# Nanobody design against a bacterial nuclease-like protein

The target is a bacterial Phage-Barnase-EndoU-ColicinE5/D-RelE like nuclease 2 domain-containing protein.

Target sequence: MDIVSTISKNGISIRLTDERWKHIILMHPALENKQAQILSTVKNPEYIFKGKGEELLAVFALSKRSYIVVVYKETENDGFIITAYETTDKLWLFKKEIIWNKLS

Starting nanobody, numbered sequentially along the chain: EVQLVESGGGLVQPGGSLRLSCAASGYTDDIGQMGWYRQAPGKGREFVAAIERTGSTNYADSVKGRFTISRDNSKNTVYLQMNSLRAEDTAVYYCAASLRDSLGITYWGQGTQVTVSS

Folding the sequences together gives this model.
Amino acid sequence: MDIVSTISKNGISIRLTDERWKHIILMHPALENKQAQILSTVKNPEYIFKGKGEELLAVFALSKRSYIVVVYKETENDGFIITAYETTDKLWLFKKEIIWNKLS
Amino acid sequence: EVQLVESGGGLVQPGGSLRLSCAASGYTDDIGQMGWYRQAPGKGREFVAAIERTGSTNYADSVKGRFTISRDNSKNTVYLQMNSLRAEDTAVYYCAASLRDSLGITYWGQGTQVTVSS
């Protein structure tokens, strides 16, 4: 079982398990060659939005019209990536509550 | 909380066409991507096509140029137009829907059989 990890803005280790990675590429094949971008988006996002429940959405612009969204969860000591996707639905995405913003 | 119901499968000759439909019901507000997957006997489930709420599409290489995915957001319904069907397209076709900002939850339909046979 292979595990890679990154560090969130809260300094928490965020794991991407092999099982979660296989889920991501099955469901979102456009991300097949973007594992490094997924990890870097958690580490160096442009925005972090509040998801539903306890999820966090780390976001980075891939182009003028597309964003990578990495859905993750963290506790005080540990965290993991749930899924990731690309979206062009900026209006929906930016209606969410901002937890953190790179420019602030 | 989301139910997916596929329809439109059947038996068709090589070179023929079918159109699959998948209607989503229940809590559909957070559905982002909808798509189609297929599973042939003795094989794993493989990606066929997906469409985002905004209309952006993605296709497996094996179906590009032959299959077209489309979506009617007002009906929460996704369609797969399958043209120039081949024997290797024979499979159970599953509809899938992914939520945009939840626990990575994916909903699956029950599947509809597509058989391409002369």

All structures and binding outcomes described here come from a structure prediction model and have not been measured.

1. L103G, in CDR3, is predicted to be tolerated, with no real change in binding. The leucine rests against target E55 and hydrogen-bonds to it through the backbone, whereas glycine only grazes target H23, V71, I82 and T83. The leucine side chain seems dispensable, but the starting sequence remains the working design.

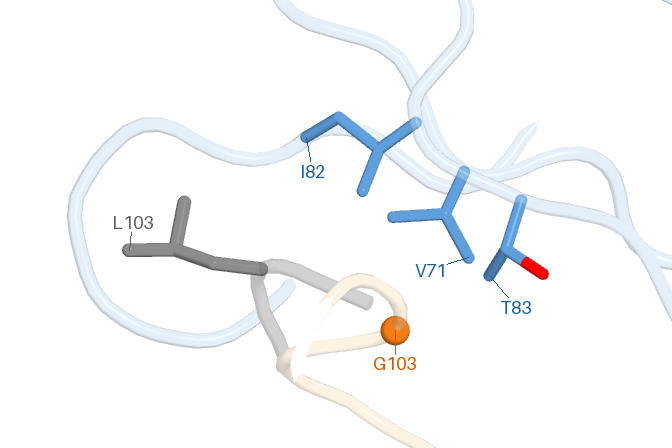
L103G near target V71, I82 and T83, with the old binder laid onto the new pose (old side chain gray, new orange, target residues blue). In every panel, a dashed line is a polar contact in that particular model; the text counts only contacts that most of the models share.

2. Q33L, in CDR1, is expected to hurt and is not kept. Glutamine hydrogen-bonds to target H28 and the backbone of target M27. A leucine side chain can form neither bond, which may explain the result, although the model cannot place this variant reliably.

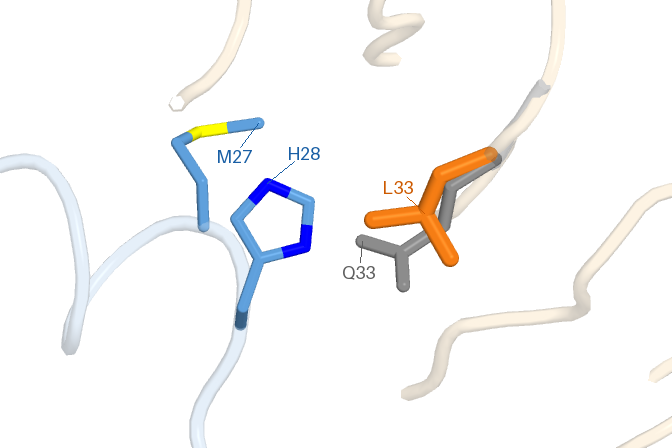
Q33L laid onto the earlier design's pose, beside target M27 and H28.

3. T54S/R100L/G104Y is predicted to bind worse and is dropped. In the working design, T54 of CDR2 hydrogen-bonds to target T88, R100 of CDR3 engages target Y85, D89 and W92, and G104 lies near target H23, I82 and T83. The variant has no dependable pose, and the loss cannot be assigned to one mutation.

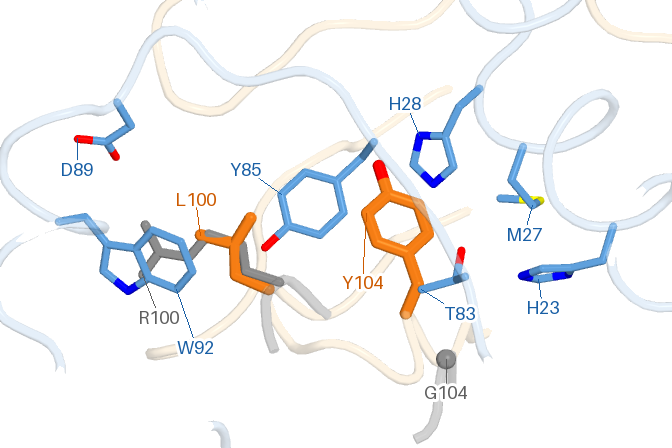
R100L/G104Y laid onto the earlier design's pose, with target H23, T83, Y85, D89 and W92.

4. S98L, in CDR3, is predicted to bind far better and becomes the working design. Serine only skims target M27 and H28, while leucine packs against M27. Burying more of this hydrophobic methionine plausibly outweighs the contacts that framework Y37 loses with target L26.

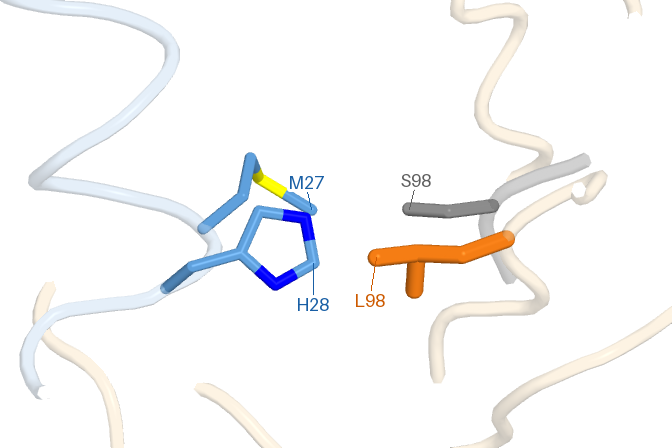
S98L beside target M27 and H28.

5. L99W/S102G/L103G is expected to help, and all three CDR3 mutations are carried forward. L99 has no consistent partner, but tryptophan lies against target K52. Position 102 stays in marginal contact, and position 103 trades packing against target E55 for a backbone hydrogen bond to it. The added ring and a more flexible loop may both contribute, but their effects are not separated.

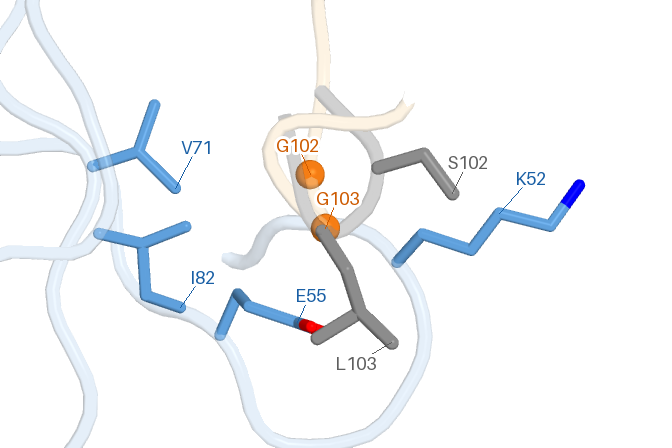
S102G/L103G with target K52, E55, V71 and I82.

6. G104S is predicted to be damaging, so glycine stays. The glycine sits loosely by target I82 and T83, and serine adds a hydrogen bond to target E55. However, two backbone bonds disappear, from binder D101 to target K52 and from binder G103 to target E55. In this pose, serine appears to disturb the loop more than its new bond is worth.

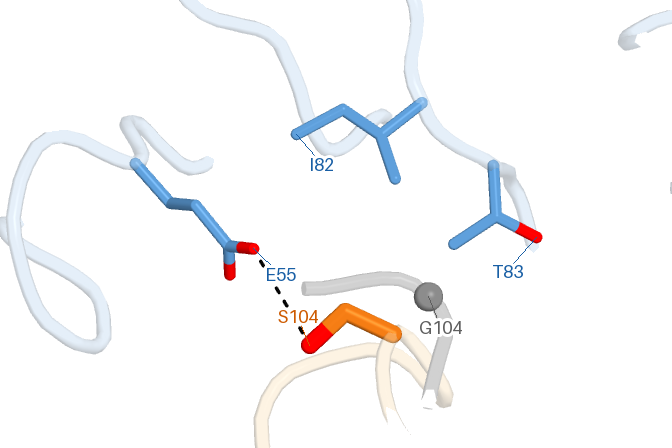
G104S with target E55, I82 and T83.

7. E52S, in CDR2, makes the nanobody far less likely to bind, by the model, and is rejected. The glutamate packs against target T87 and hydrogen-bonds to T87, T88 and the T88 backbone. With serine, no reliable pose emerges. The short, neutral side chain probably cannot reach across this polar network.

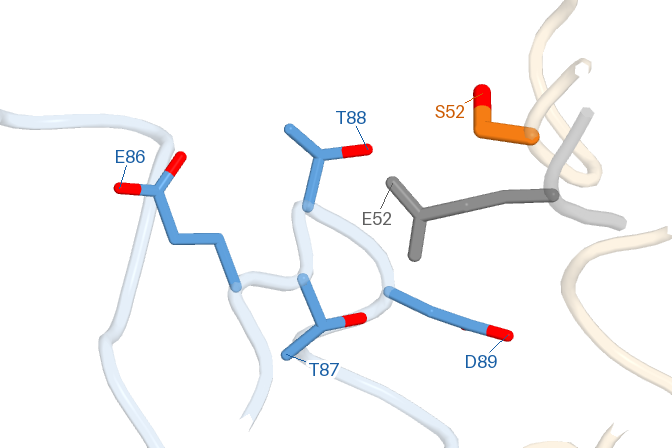
E52S with target E86, T87, T88 and D89.

8. R100Y leaves predicted binding about the same and is not adopted. Tyrosine retains arginine's backbone bond to target Y85 and its contact with W92, and swaps the salt bridge with target D89 for packing against Y85 and T87. Binder R53 takes up that salt bridge and also touches target W92, which may balance the exchange.

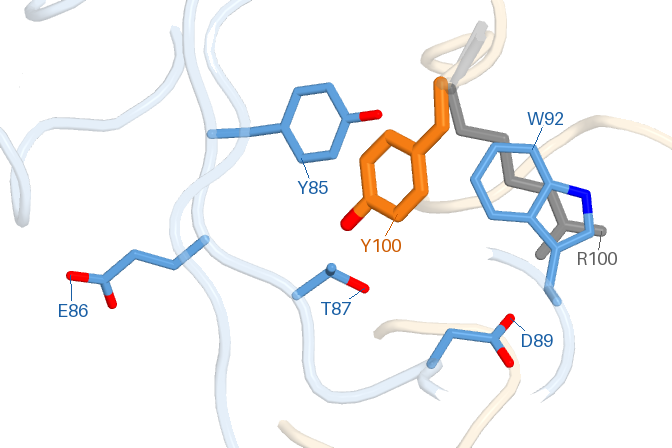
R100Y among target Y85, T87, D89 and W92.

9. Q33S is predicted to bind far worse and is discarded. In the current working design the glutamine only brushes target M27 and H28, and serine has no lasting contact. The backbone bond from binder G103 to target E55 also goes. These modest changes do not explain so large a loss.

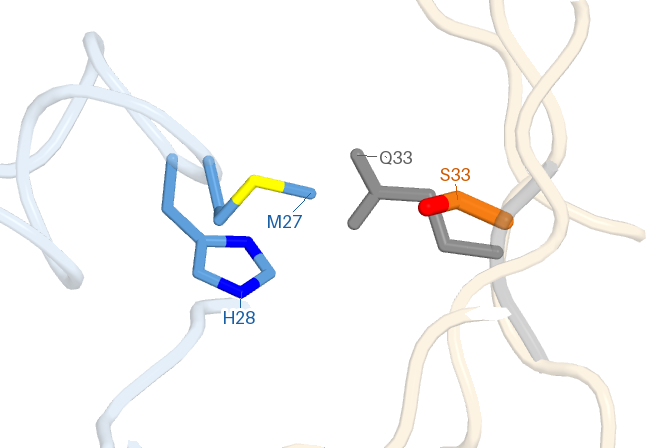
Q33S near target M27 and H28.

10. G102K is predicted to be tolerated without benefit, leaving the working design unchanged. Glycine hardly meets target K52, E55 and V71, whereas lysine packs along K52. Binder D29 and D30 gain hydrogen bonds to target W92, and binder R100 gains packing against target Y85. Having two lysines side by side may offset these additions.

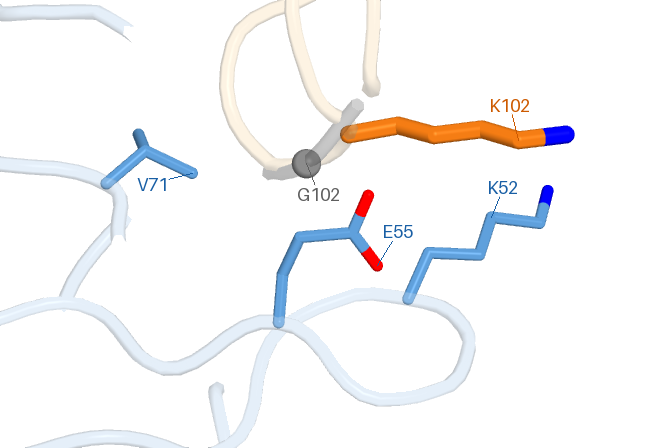
G102K with target K52, E55 and V71.

11. D30E, in CDR1, is expected to hurt and is set aside. Aspartate forms a salt bridge with target K52, but glutamate makes only glancing contact with target W92, and binder G103 loses its bond to target E55. Since the charge is unchanged, side-chain length seems to matter here.

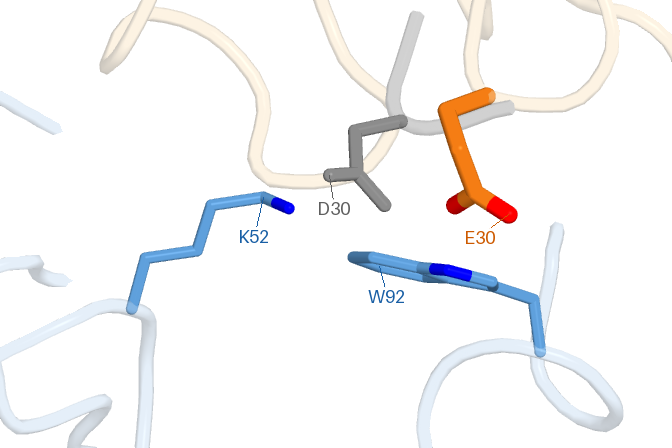
D30E with target K52 and W92.

12. D101S is predicted to be highly damaging, so this CDR3 aspartate stays. Serine preserves the backbone bond with target K52 but gives up the salt bridge with target K96 and the packing against W92 and K96. This pose apparently depends on the side chain as well as the backbone.

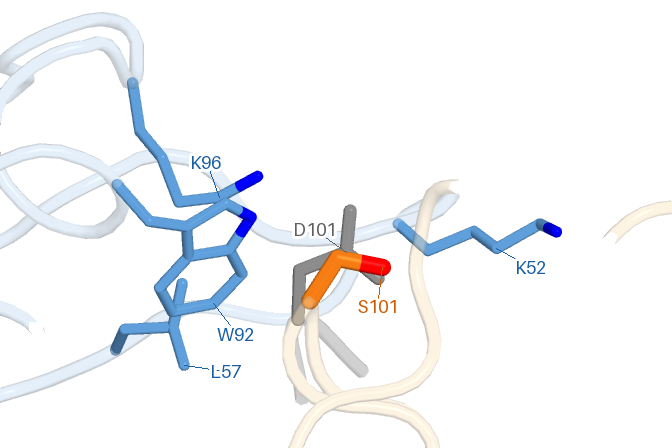
D101S with target K52, L57, W92 and K96.

13. With S56G, in CDR2, the nanobody is far less likely to bind, by the model, and serine is retained. Its light contact with target T88 vanishes, while binder Q33 gains a hydrogen bond to the backbone of target E86. The contacts do not account for the drop, though glycine might loosen CDR2.

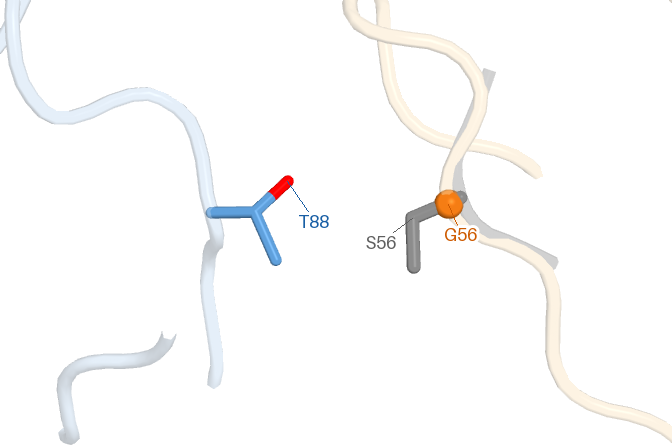
S56G beside target T88.

14. L98W/W99F/G103R is predicted to bind far worse and is not kept. W98 packs against target M27 and H28, and binder Y37 regains its bond to target L26, but F99 loses the tryptophan's contact with target K52. R103 gives up the backbone bond to target E55 and brings a positive charge against target K52. Repulsion is a plausible cause, although none of these mutations is tested alone.

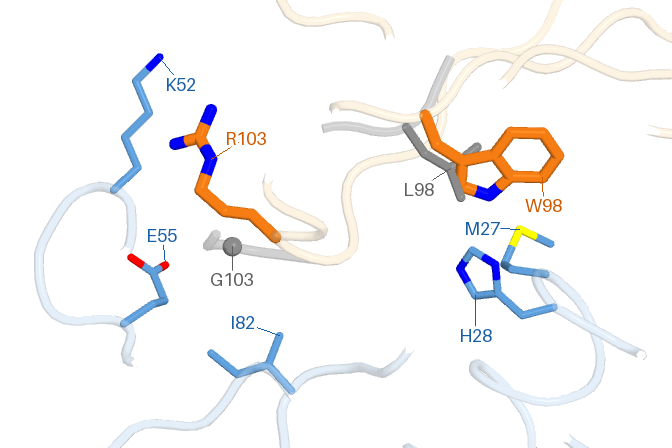
L98W/G103R with target M27, H28, K52 and E55.

15. D30W is expected to hurt badly and is rejected. Tryptophan replaces the salt bridge to target K52 with packing against target W92. Binder E52 and I105 also gain packing, but R100, D101 and G103 lose their backbone bonds to target Y85, K52 and E55, respectively. The added surface seems a poor exchange for those polar contacts.

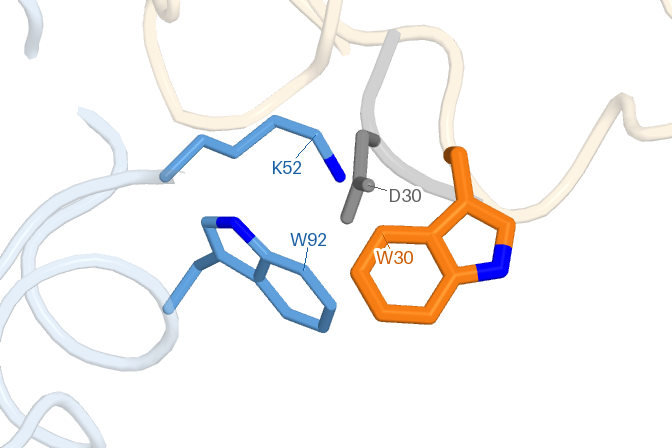
D30W with target K52 and W92.

16. R100V is predicted to be advantageous and joins the working design. Valine keeps none of arginine's contacts with target Y85, D89 and W92, and the pose shifts. Binder R53 now pairs with target D89, while W99 packs against target Y85 and the G102 backbone hydrogen-bonds to it. Binder D101 loses its bonds to target K52 and K96, and G103 its bond to target E55. Valine has no steady partner itself, so the gain probably comes from the rearrangement.

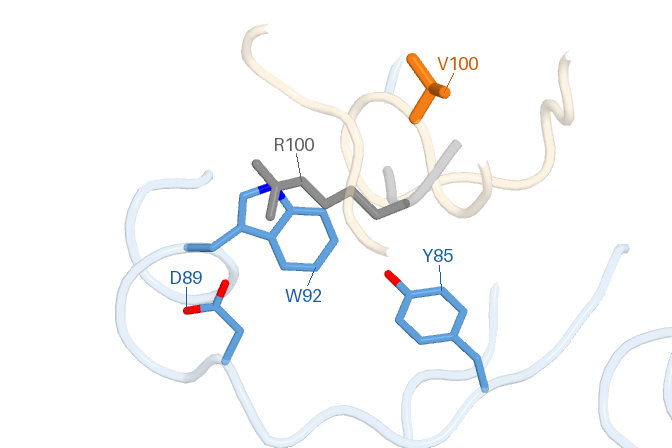
R100V with target Y85, D89 and W92.

17. D30F/E52Q/G102D is far less likely to bind, by the model, and is dropped. In the shifted working design, D30 only grazes target W92, E52 still holds target T87 and T88, and the G102 backbone bonds to target Y85. The variant cannot be placed with confidence. A need for glutamate at position 52 would agree with E52S, but either of the other mutations could be responsible.

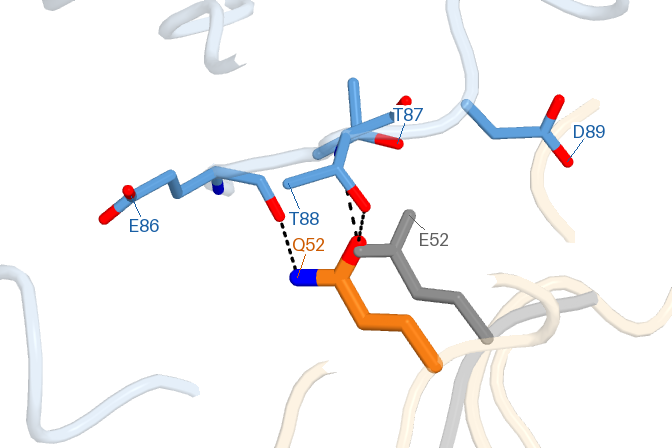
E52Q with target E86, T87, T88 and D89.

18. R53Y/D101E/G104S is predicted to be severely damaging and is not adopted. Tyrosine removes the CDR2 salt bridge with target D89, and binder S56 stops packing against target T88. E101 adds a salt bridge with target K52, and S104 bonds to target E55 through its side chain in place of the backbone. The lost D89 pairing is a reasonable suspect, but it is not isolated.

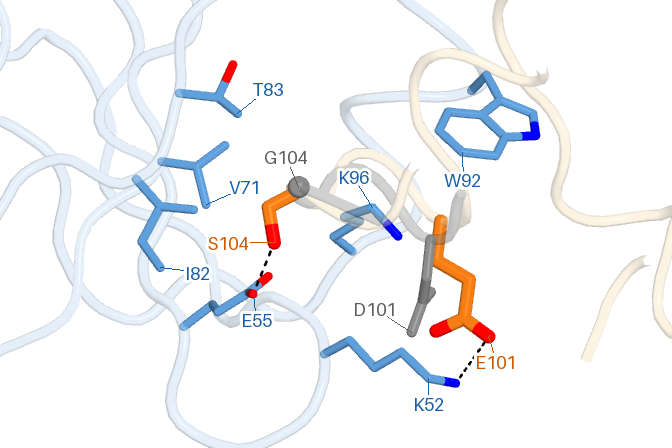
D101E/G104S with target K52, E55, W92 and K96.

19. G104S alone is now predicted to be tolerated, with no gain, so the working design keeps glycine. Serine retains the backbone bond to target E55 and adds a side-chain bond, while binder D101 loses its packing against target K52. The same mutation is expected to hurt in variant 6, which suggests that its cost depends on the pose. It is also unlikely to explain variant 18 by itself.

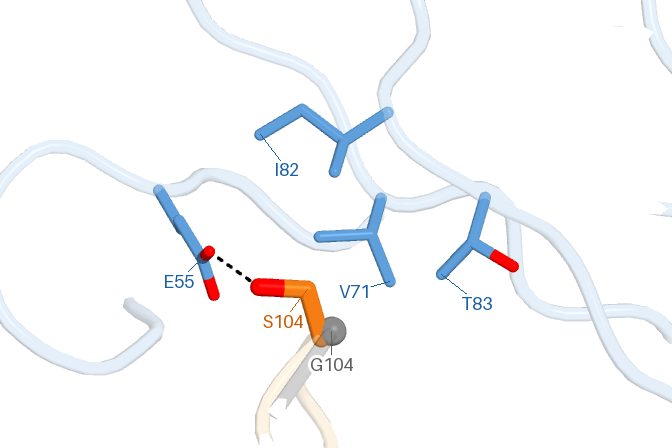
G104S with target E55, V71, I82 and T83.

The best design overall is variant 16, which carries S98L/L99W/R100V/S102G/L103G. It is predicted to bind far better than the starting nanobody, and the model is confident in its interface.

Final sequence: EVQLVESGGGLVQPGGSLRLSCAASGYTDDIGQMGWYRQAPGKGREFVAAIERTGSTNYADSVKGRFTISRDNSKNTVYLQMNSLRAEDTAVYYCAALWVDGGGITYWGQGTQVTVSS

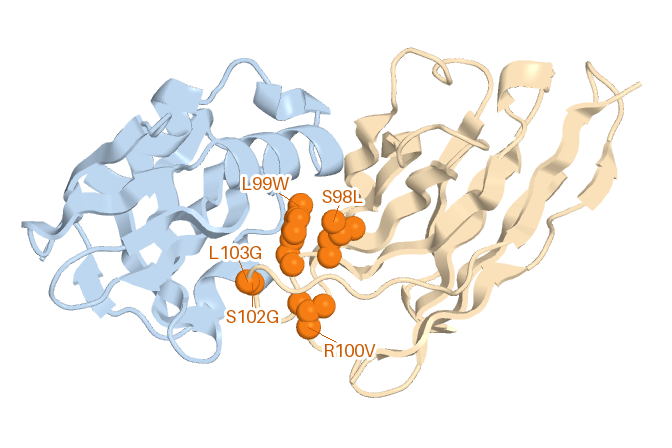
The final complex, with the target pale blue, the binder pale orange and side chains that differ from the start as orange spheres.

The predictions favor hydrophobic cover for the target's helical patch at M27 and P29. Framework Y37 and W108 meet M27, and F47 meets P29. Leucine at binder position 98 brings a large predicted gain, and it packs against target M27 when introduced.

Along target T87, T88 and D89, they favor a polar CDR2: glutamate at 52 to bond with both threonines, arginine at 53 to pair with D89, and T54 and S56 against T88. In CDR3, the preferred arrangement has valine at 100, with W99 lying against target H28, Y85, T87 and W92, and D101 against target K52. Glycines at 102 to 104 offer backbone hydrogen bonds to target Y85 and E55, and serine is tolerated at 104 in this pose.

The predictions argue against trimming binder Q33, E52, S56 or D101, making Q33 hydrophobic, or enlarging D30, although those single mutations all precede the pose shift. More tentatively, they disfavor arginine at 103 beside target K52 and the removal of binder R53. Extra contacts do not reliably improve predicted binding, especially when they come at the expense of CDR3 backbone hydrogen bonds.